The target was a carrier domain-containing protein from Pseudomonadota: MNANQISQIAASVLYLDDVSAIDTGKSLFKEYGMSSLDFVDFTYELKAAANKEFDPDQLWPINTMMNNPSFYAAGAWTDEGRAELVRLFDGHASVPTAPGAEELYALFSVGYVEHRLRAL

The starting binder was an antibody Fv: VH: QVQLVESGPGRVKPSQTLSLTCTVSGDSNSKRKAAWNWIRQPAGKELEWIGRIYTTGLTRYNPSLKSRVTISVDRSKNEFSLTLNSVTAADTAVYFCGRRTKGKFDYYWGQGTLVTVSS VL: AIQMTQSPSTLSASVGDRVTITCRASQDIYNLLAWYQQKPGKAPKLLIYDASSLLSGVPTRFSGSGSGTEFTLTISSLQPDDFASYYCQQAYDGYTFGRGTKVEIK

Computed backbone of the complex, before any changes:
């Protein structure tokens, strides 16, 4: 799937008038207000259009990683956790040294989705 | 304030096409920034989701009905429709239309319309 | 498709009783579950969304809990207006409704 196809799906589930409202570098969570319910609708429509099987937490694994003590403990990313974040965003974005959740959610863009779908 | 009204024939013959329209009143922005759902309920049975259409025209259907169902929207008339092909007695149900807005489970449901499939 | 197993199918209770209805999903749906109330001849009415969030205007005797695969709806002190059917609905992958629980006067 290309960025234009992904943007059309994003515009649909975010209830925007058309794809021209989507900047492929802007966060769908932060700049476009994608809720948890919107996100699972987005994931469902991506699966159908890409003809691929994956769960929402495979598309955006941050919450699952933060619930894993090997990756996230005592309010901070472990060395192993940060290495996984770097792998997740490799070829798309730089990971901050000690990222908070808000900084990571800022990276969920159409560009990220296009990149992530190649690995799924 | 927002009201949804289902309309269409109360009776459809087997093998024919069921067609329903949902009209939204009481909200001048109701045709925008919404998704439109259809559900149905056979007498004494569970609710079944039929499908949804977004303002962009993207549709999503219940896989069990996908081969027979079409949902469409007429933005100029502030209404949306359901078409179900090749009906049988199993399609006899009360049909409800609903409106969903961004990020919510908020459904403004109509009062429903009974469709009976019989010869 | 995600299957929703709702229990019990029928529940007899008296006014003032604490009522608990369970819903079990065939896979993890996180907190993306809603509870509806439906009276005969009426449209379903949303009570609870995101498993535990009470819709504005719904009496506080209603509460929801759970995540993942197991969810409950609780009515802390049953009132006459609460005799109805109750449905859970998942929104994780399409929509699937439970078969419902009819709460009857006994």
């Amino acid at each position: 799937m290309n960025a234009n196809q992904i943007s059309q799906i994003a515009a649909s589930v975010l209830y925007l008038d058309d794809v021209s409202a989507i900047d492929t570098g802007k966060s769908l969570f932060k700049e476009y207000g994608m809720s948890s319910l919107d996100f699972v609708d987005f994931t469902y429509e991506l699966k159908a259009a890409a003809n691929k099987e994956f769960d929402p937490d495979q598309l955006w694994p941050i919450n699952t990683m933060m619930n894993n003590p090997s990756f996230y403990a005592a309010g901070a990313w472990t060395d192993e956790g940060r290495a996984e974040l770097v792998r997740l965003f490799d070829g798309h974005a730089s990971v901050p040294t000690a990222p908070g959740a808000e900084e990571l959610y800022a990276l969920f863009s159409v560009g990220y989705v296009e990149h992530r779908l190649r690995a799924l | 304030q927002v009201q949804l009204v289902e309309s269409g024939p109360g009776r459809v013959k087997p093998s024919q096409t069921l067609s329903l329209t949902c009209t939204v009143s009481g909200d001048s922005n109701s045709k925008r920034k919404a998704a439109w759902n259809w559900i149905r309920q056979p007498a004494g049975k569970e609710l079944e989701w039929i499908g949804r259409i977004y303002t962009t025209g993207l549709t999503r259907y219940n896989p069990s009905l996908k081969s027979r169902v079409t949902i469409s929207v007429d933005r100029s008339k502030n209404e949306f429709s359901l078409t179900l092909n090749s009906v049988t007695a199993a399609d006899t149900a009360v049909y409800f239309c609903g409106r969903r807005t961004k990020g919510k489970f908020d459904y403004y449901w109509g009062q429903g319309t009974l469709v009976t499939v019989s010869s | 498709a995600i299957q929703m197993t709702q229990s019990p199918s029928t529940l007899s209770a008296s006014v003032g009783d604490r009522v608990t209805i369970t819903c079990r999903a065939s896979q993890d749906i996180y907190n993306l579950l809603a509870w509806y109330q439906q009276k005969p001849g009426k449209a379903p009415k949303l009570l609870i969304y995101d498993a535990s969030s009470l819709l504005s205007g719904v009496p506080t005797r209603f509460s929801g809990s759970g995540s993942g695969t197991e969810f409950t709806l609780t009515i802390s002190s049953l009132q006459p207006d609460d005799f109805a059917s109750y449905y859970c609905q998942q929104a994780y992958d399409g929509y699937t409704f439970g078969r419902g629980t009819k709460v009857e006067i006994k």

The site comprised helical target residues, including S12, V13, L14, S36, L37, V40, D41, Y44, E45 and P56, and loop residues including Y15, L16 and D17. It offered aromatic and aliphatic surfaces beside acidic groups. Initially, heavy-chain loops surrounded target Y15 and paired arginines with D41 and E45, while the light chain lay against target V40 and P56.

Residues are numbered sequentially along each chain, and the template means the best design at each stage. All structures and binding effects were computed, and none was measured.

## Round 1: heavy-chain K33P

The change K33P, in heavy-chain CDR-H1, was expected to help, and it entered the template. Lysine had only grazed target Y15, whereas proline packed against Y15, L16 and D17. Its compact ring probably suited this target loop and may have stiffened the binder's own. Elsewhere, heavy-chain R52 gained a salt bridge to target E45, and heavy-chain K102 lost one to target D38.

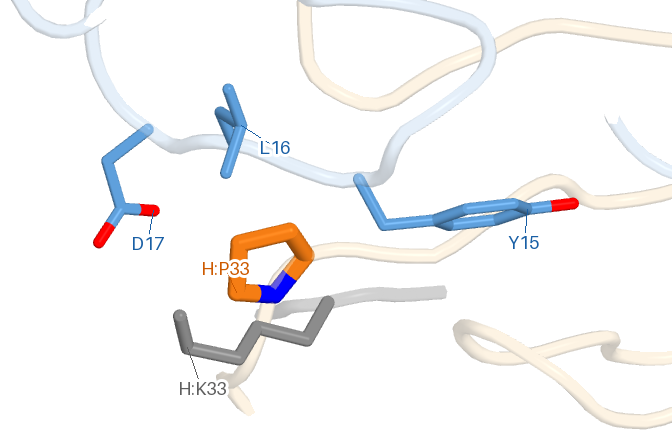
Heavy-chain K33P beside target Y15, L16 and D17, with the old side chain gray, the new one orange and target residues blue. Throughout, dashed lines are the polar contacts of just the one model drawn; the text goes by what most predictions agree on, which may be fewer bonds.

## Round 2: heavy-chain A34G and Y61V

Together, heavy-chain A34G and Y61V were expected to hurt, so the template stood. Position 34 brushed target Y15 before and after, and position 61 had no stable contact in either form. Heavy-chain Y54 even gained a hydrogen bond to target E45. The contacts did not explain the decline, which could have come from either change.

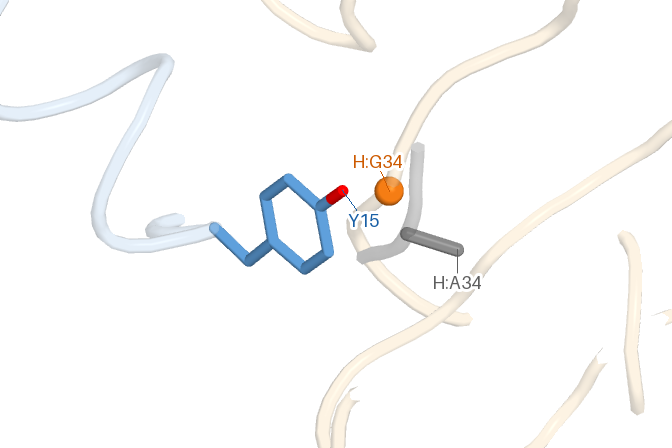
Heavy-chain A34G with target Y15.

## Round 3: light-chain D93E

Light-chain D93E, in CDR-L3, made little predicted difference and was not kept. Aspartate had formed a salt bridge with target K47; the longer glutamate rested against target Y44 instead. Heavy-chain K102 also regained its bridge to target D38, so gains and losses may have balanced.

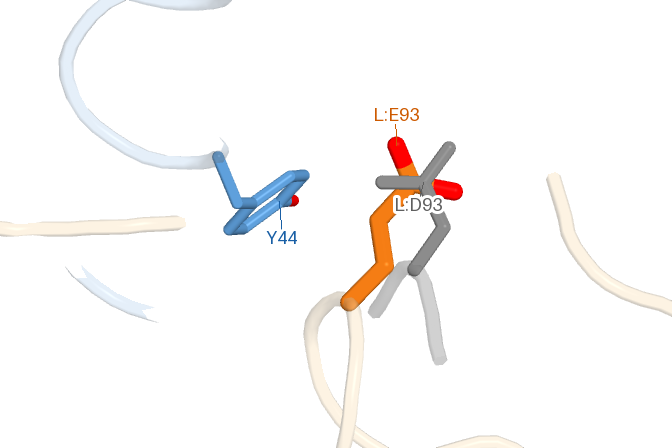
Light-chain D93E with target Y44, the old binder laid onto the new pose.

## Round 4: heavy-chain R52N

With heavy-chain R52N, in CDR-H2, expected binding stayed about level, and the template retained arginine. The short, neutral asparagine lost the salt bridge to target E45 and found no lasting partner. Heavy-chain Y54 and L58 also lost packing on target V13 and E45, respectively. New hydrogen bonds, from the heavy-chain T56 backbone to target Q8 and from heavy-chain R100 to target Y15, perhaps compensated.

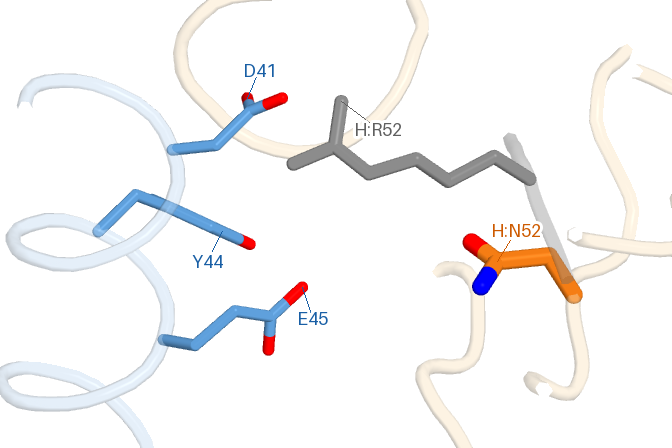
Heavy-chain R52N with target D41, Y44 and E45.

## Round 5: heavy-chain A35Y and F105G

Heavy-chain A35Y with F105G was expected to hurt greatly, and both were dropped. The alanine had packed against target Y15, while the phenylalanine, in CDR-H3, had lightly touched target L37. The variant could not be placed reliably on the target. Tyrosine may have crowded the interface, or glycine may have loosened its loop, but this round could not separate the two.

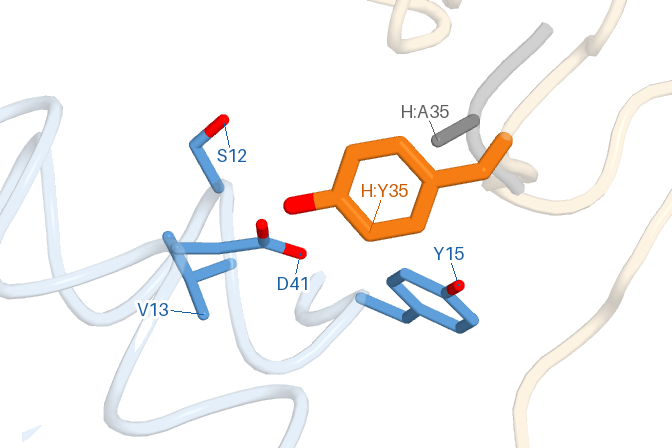
Heavy-chain A35Y with target S12, V13, Y15 and D41.

## Round 6: heavy-chain T56S

Heavy-chain T56S, in CDR-H2, was expected to help greatly and was carried forward. Threonine had both packed against target S12 and hydrogen-bonded to it; serine kept only the bond. Nearby, heavy-chain Y54 gained packing and a hydrogen bond with target D41, although heavy-chain P33 lost contact with target L16 and heavy-chain R60 lost its bridge to target E45. Removing a methyl group while keeping the hydroxyl plausibly let the loop settle more favorably.

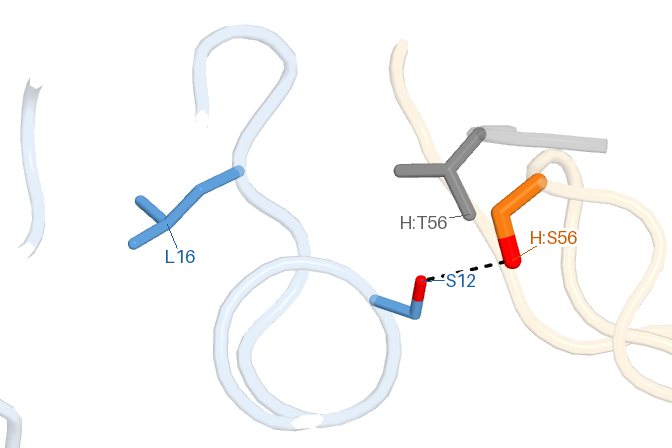
Heavy-chain T56S with target S12 and L16.

## Round 7: heavy-chain Y54V and light-chain A91Y

Pairing heavy-chain Y54V with light-chain A91Y was expected to hurt, and neither was adopted. Heavy-chain Y54 had covered target S12, V13, Y15 and D41 and hydrogen-bonded to D41; valine merely skimmed S12 and Y15. Light-chain position 91 went from slight contact with target L37 and V40 to packing on L37. Light-chain Y30 and Y95 also gained packing, and heavy-chain R100 bridged to target D38. Losing the broad ring may have outweighed these gains, though neither change was tested alone.

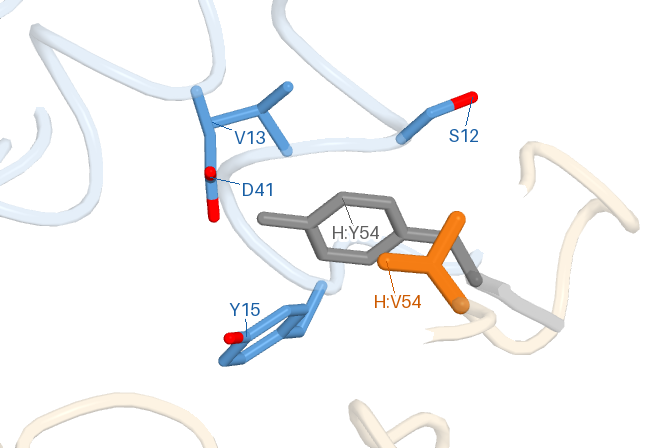
Heavy-chain Y54V with target S12, V13, Y15 and D41.

## Round 8: heavy-chain L58F

For heavy-chain L58F, in CDR-H2, the expectation was that it would hurt severely, so leucine stayed. Leucine had fitted against target I9, S12 and E45, but phenylalanine yielded no trustworthy binding geometry. A wider, rigid ring probably could not fit the same space, despite also being hydrophobic.

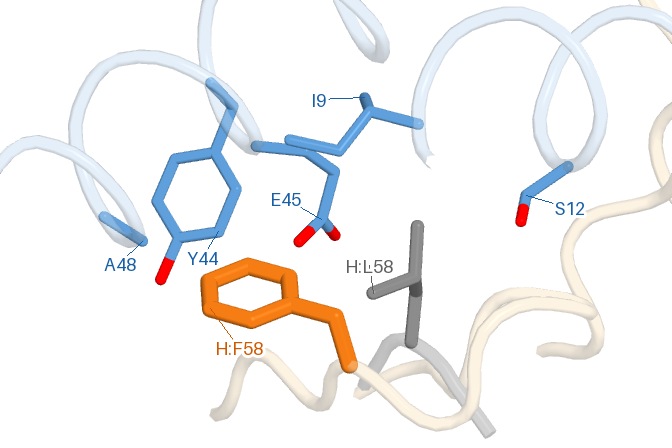
Heavy-chain L58F with target I9, S12, Y44, E45 and A48, the variant laid onto the earlier design's pose.

## Round 9: heavy-chain Y54N

On its own, heavy-chain Y54N was expected to hurt badly and was discarded. Where tyrosine had spanned target S12, V13, Y15 and D41, asparagine left the complex without a dependable arrangement. An amide can form hydrogen bonds but offers far less packing surface than a ring. Like the valine variant, this suggested a need for a broad side chain.

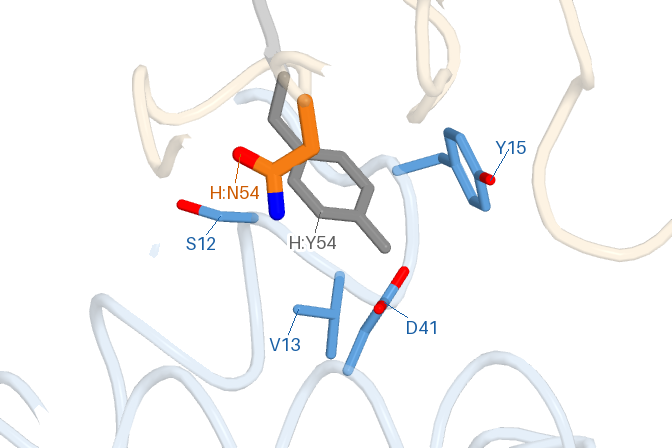
Heavy-chain Y54N with target S12, V13, Y15 and D41, the variant laid onto the earlier design's pose.

## Round 10: heavy-chain T59K

Heavy-chain T59K was expected neither to help nor to hurt appreciably, leaving the template unchanged. Both side chains had only glancing contact with target Y44 and E45. Lysine formed no salt bridge, suggesting that a positive charge near an acid adds little unless it is positioned to pair.

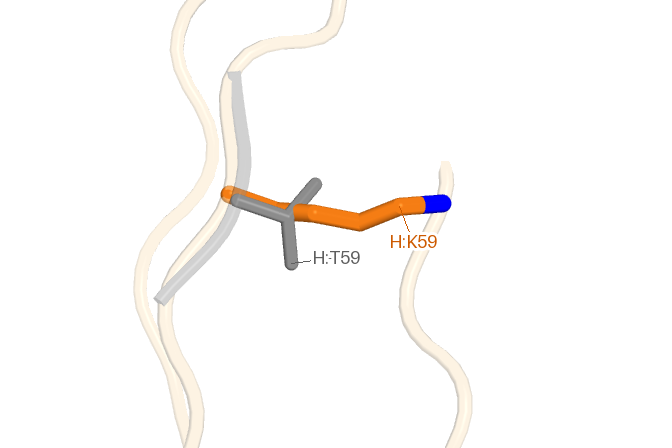
Heavy-chain T59K, with no target residue close enough to be drawn.

## Round 11: heavy-chain A35F

The single change heavy-chain A35F was expected to hurt a great deal and was set aside. Alanine had sat against target Y15, yet the much larger phenylalanine only grazed Y15 and D41. Heavy-chain S56 gained packing on target S12, but that did not offset the decline. Position 35 apparently lacked room for a ring, which would also fit the tyrosine result in round 5.

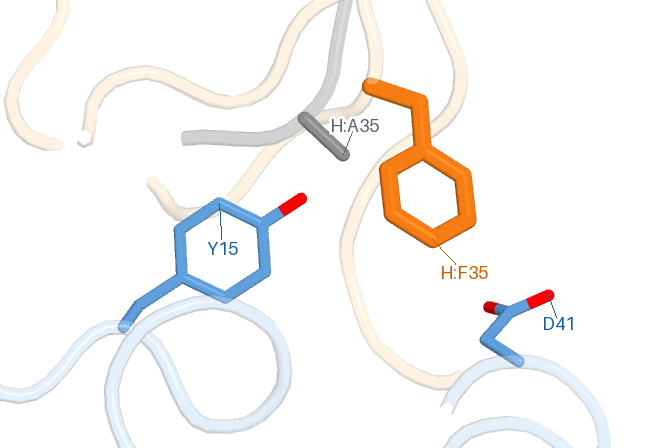
Heavy-chain A35F with target Y15 and D41.

## Round 12: heavy-chain Y54F and light-chain L32I

In combination, heavy-chain Y54F and light-chain L32I were expected to help, and both joined the template. Phenylalanine kept the packing on target V13, Y15 and D41 but gave up the S12 contact and the hydrogen bond to D41. In CDR-L1, leucine had packed on target S36 and V40, whereas isoleucine retained only S36. These losses did not explain the improvement, and neither change could be credited alone. Still, the ring at heavy-chain 54 appeared to matter more than its hydroxyl.

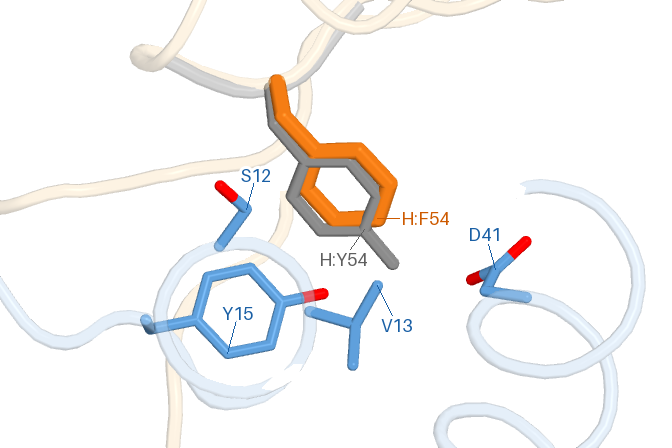
Heavy-chain Y54F with target S12, V13, Y15 and D41.

## Round 13: light-chain Y95V

Expected binding hardly moved with light-chain Y95V, which was not retained. Neither residue at this CDR-L3 position held a persistent contact with the target, which probably explained why the smaller side chain was tolerated.

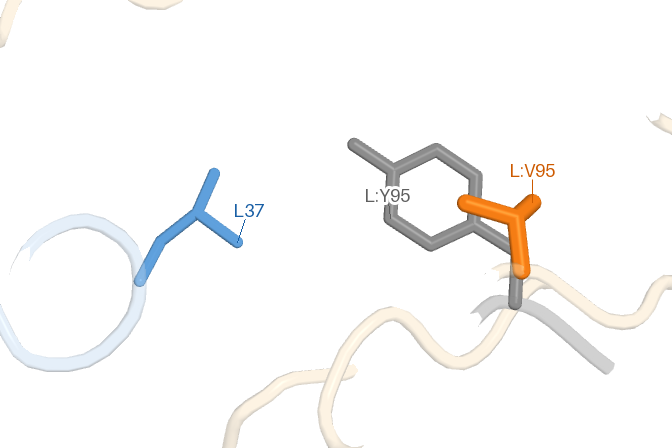
Light-chain Y95V with target L37.

## Round 14: light-chain N31Q

Light-chain N31Q, in CDR-L1, was expected to be roughly neutral, and the template kept asparagine. A faint contact with target S36 became a hydrogen bond with the longer glutamine. That bond may simply have replaced one to water.

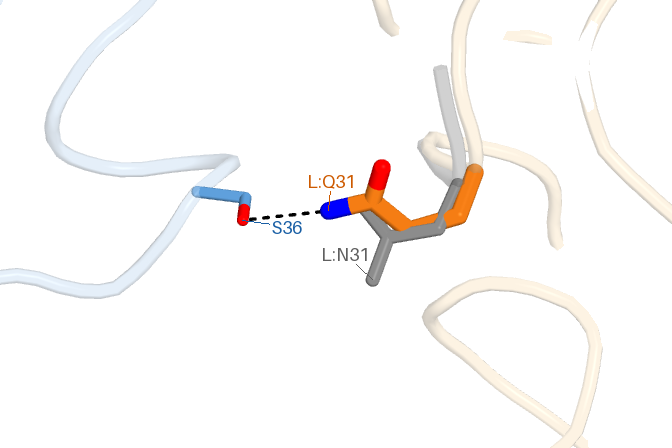
Light-chain N31Q with target S36.

## The final design and the site's preferences

The best design overall came from round 12: VH: QVQLVESGPGRVKPSQTLSLTCTVSGDSNSKRPAAWNWIRQPAGKELEWIGRIFTSGLTRYNPSLKSRVTISVDRSKNEFSLTLNSVTAADTAVYFCGRRTKGKFDYYWGQGTLVTVSS VL: AIQMTQSPSTLSASVGDRVTITCRASQDIYNILAWYQQKPGKAPKLLIYDASSLLSGVPTRFSGSGSGTEFTLTISSLQPDDFASYYCQQAYDGYTFGRGTKVEIK

It carried heavy-chain K33P, T56S and Y54F with light-chain L32I. It was predicted to bind far better than the starting antibody, with a confidently modelled interface.

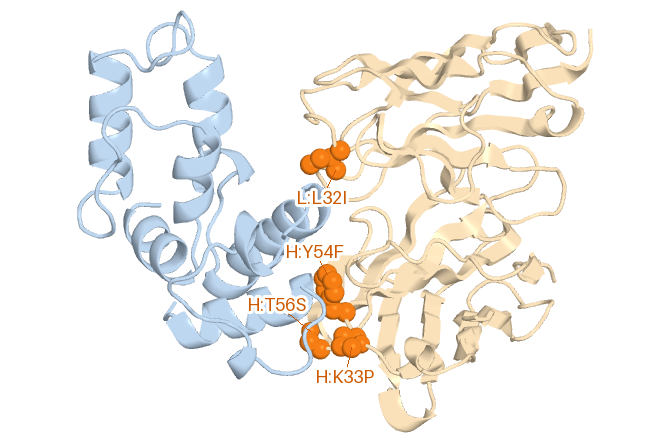
The final complex, with the target pale blue, the binder pale orange and side chains differing from the start as orange spheres.

The predictions favored close shape matching around target S12, V13 and Y15. On the heavy chain, that meant proline at 33 against the target loop, a small alanine at 35, an aromatic ring at 54, serine at 56 to hydrogen-bond with target S12, and leucine at 58.

Around this core, heavy-chain R52 bridged to target D41 and E45, though it proved replaceable. Heavy-chain R100 paired with target D41, heavy-chain R75 with target D17, and heavy-chain K102 packed on target Y15. Light-chain I32 met target S36, and light-chain Y92 covered target V40 and P56. Of these, heavy-chain 75, 100 and 102 and light-chain 92 were never varied.

Extra charge or an added hydrogen bond at the margins brought no clear predicted benefit. The changes to avoid, by these predictions, were aromatic bulk at heavy-chain 35 or 58 and loss of the ring at heavy-chain 54.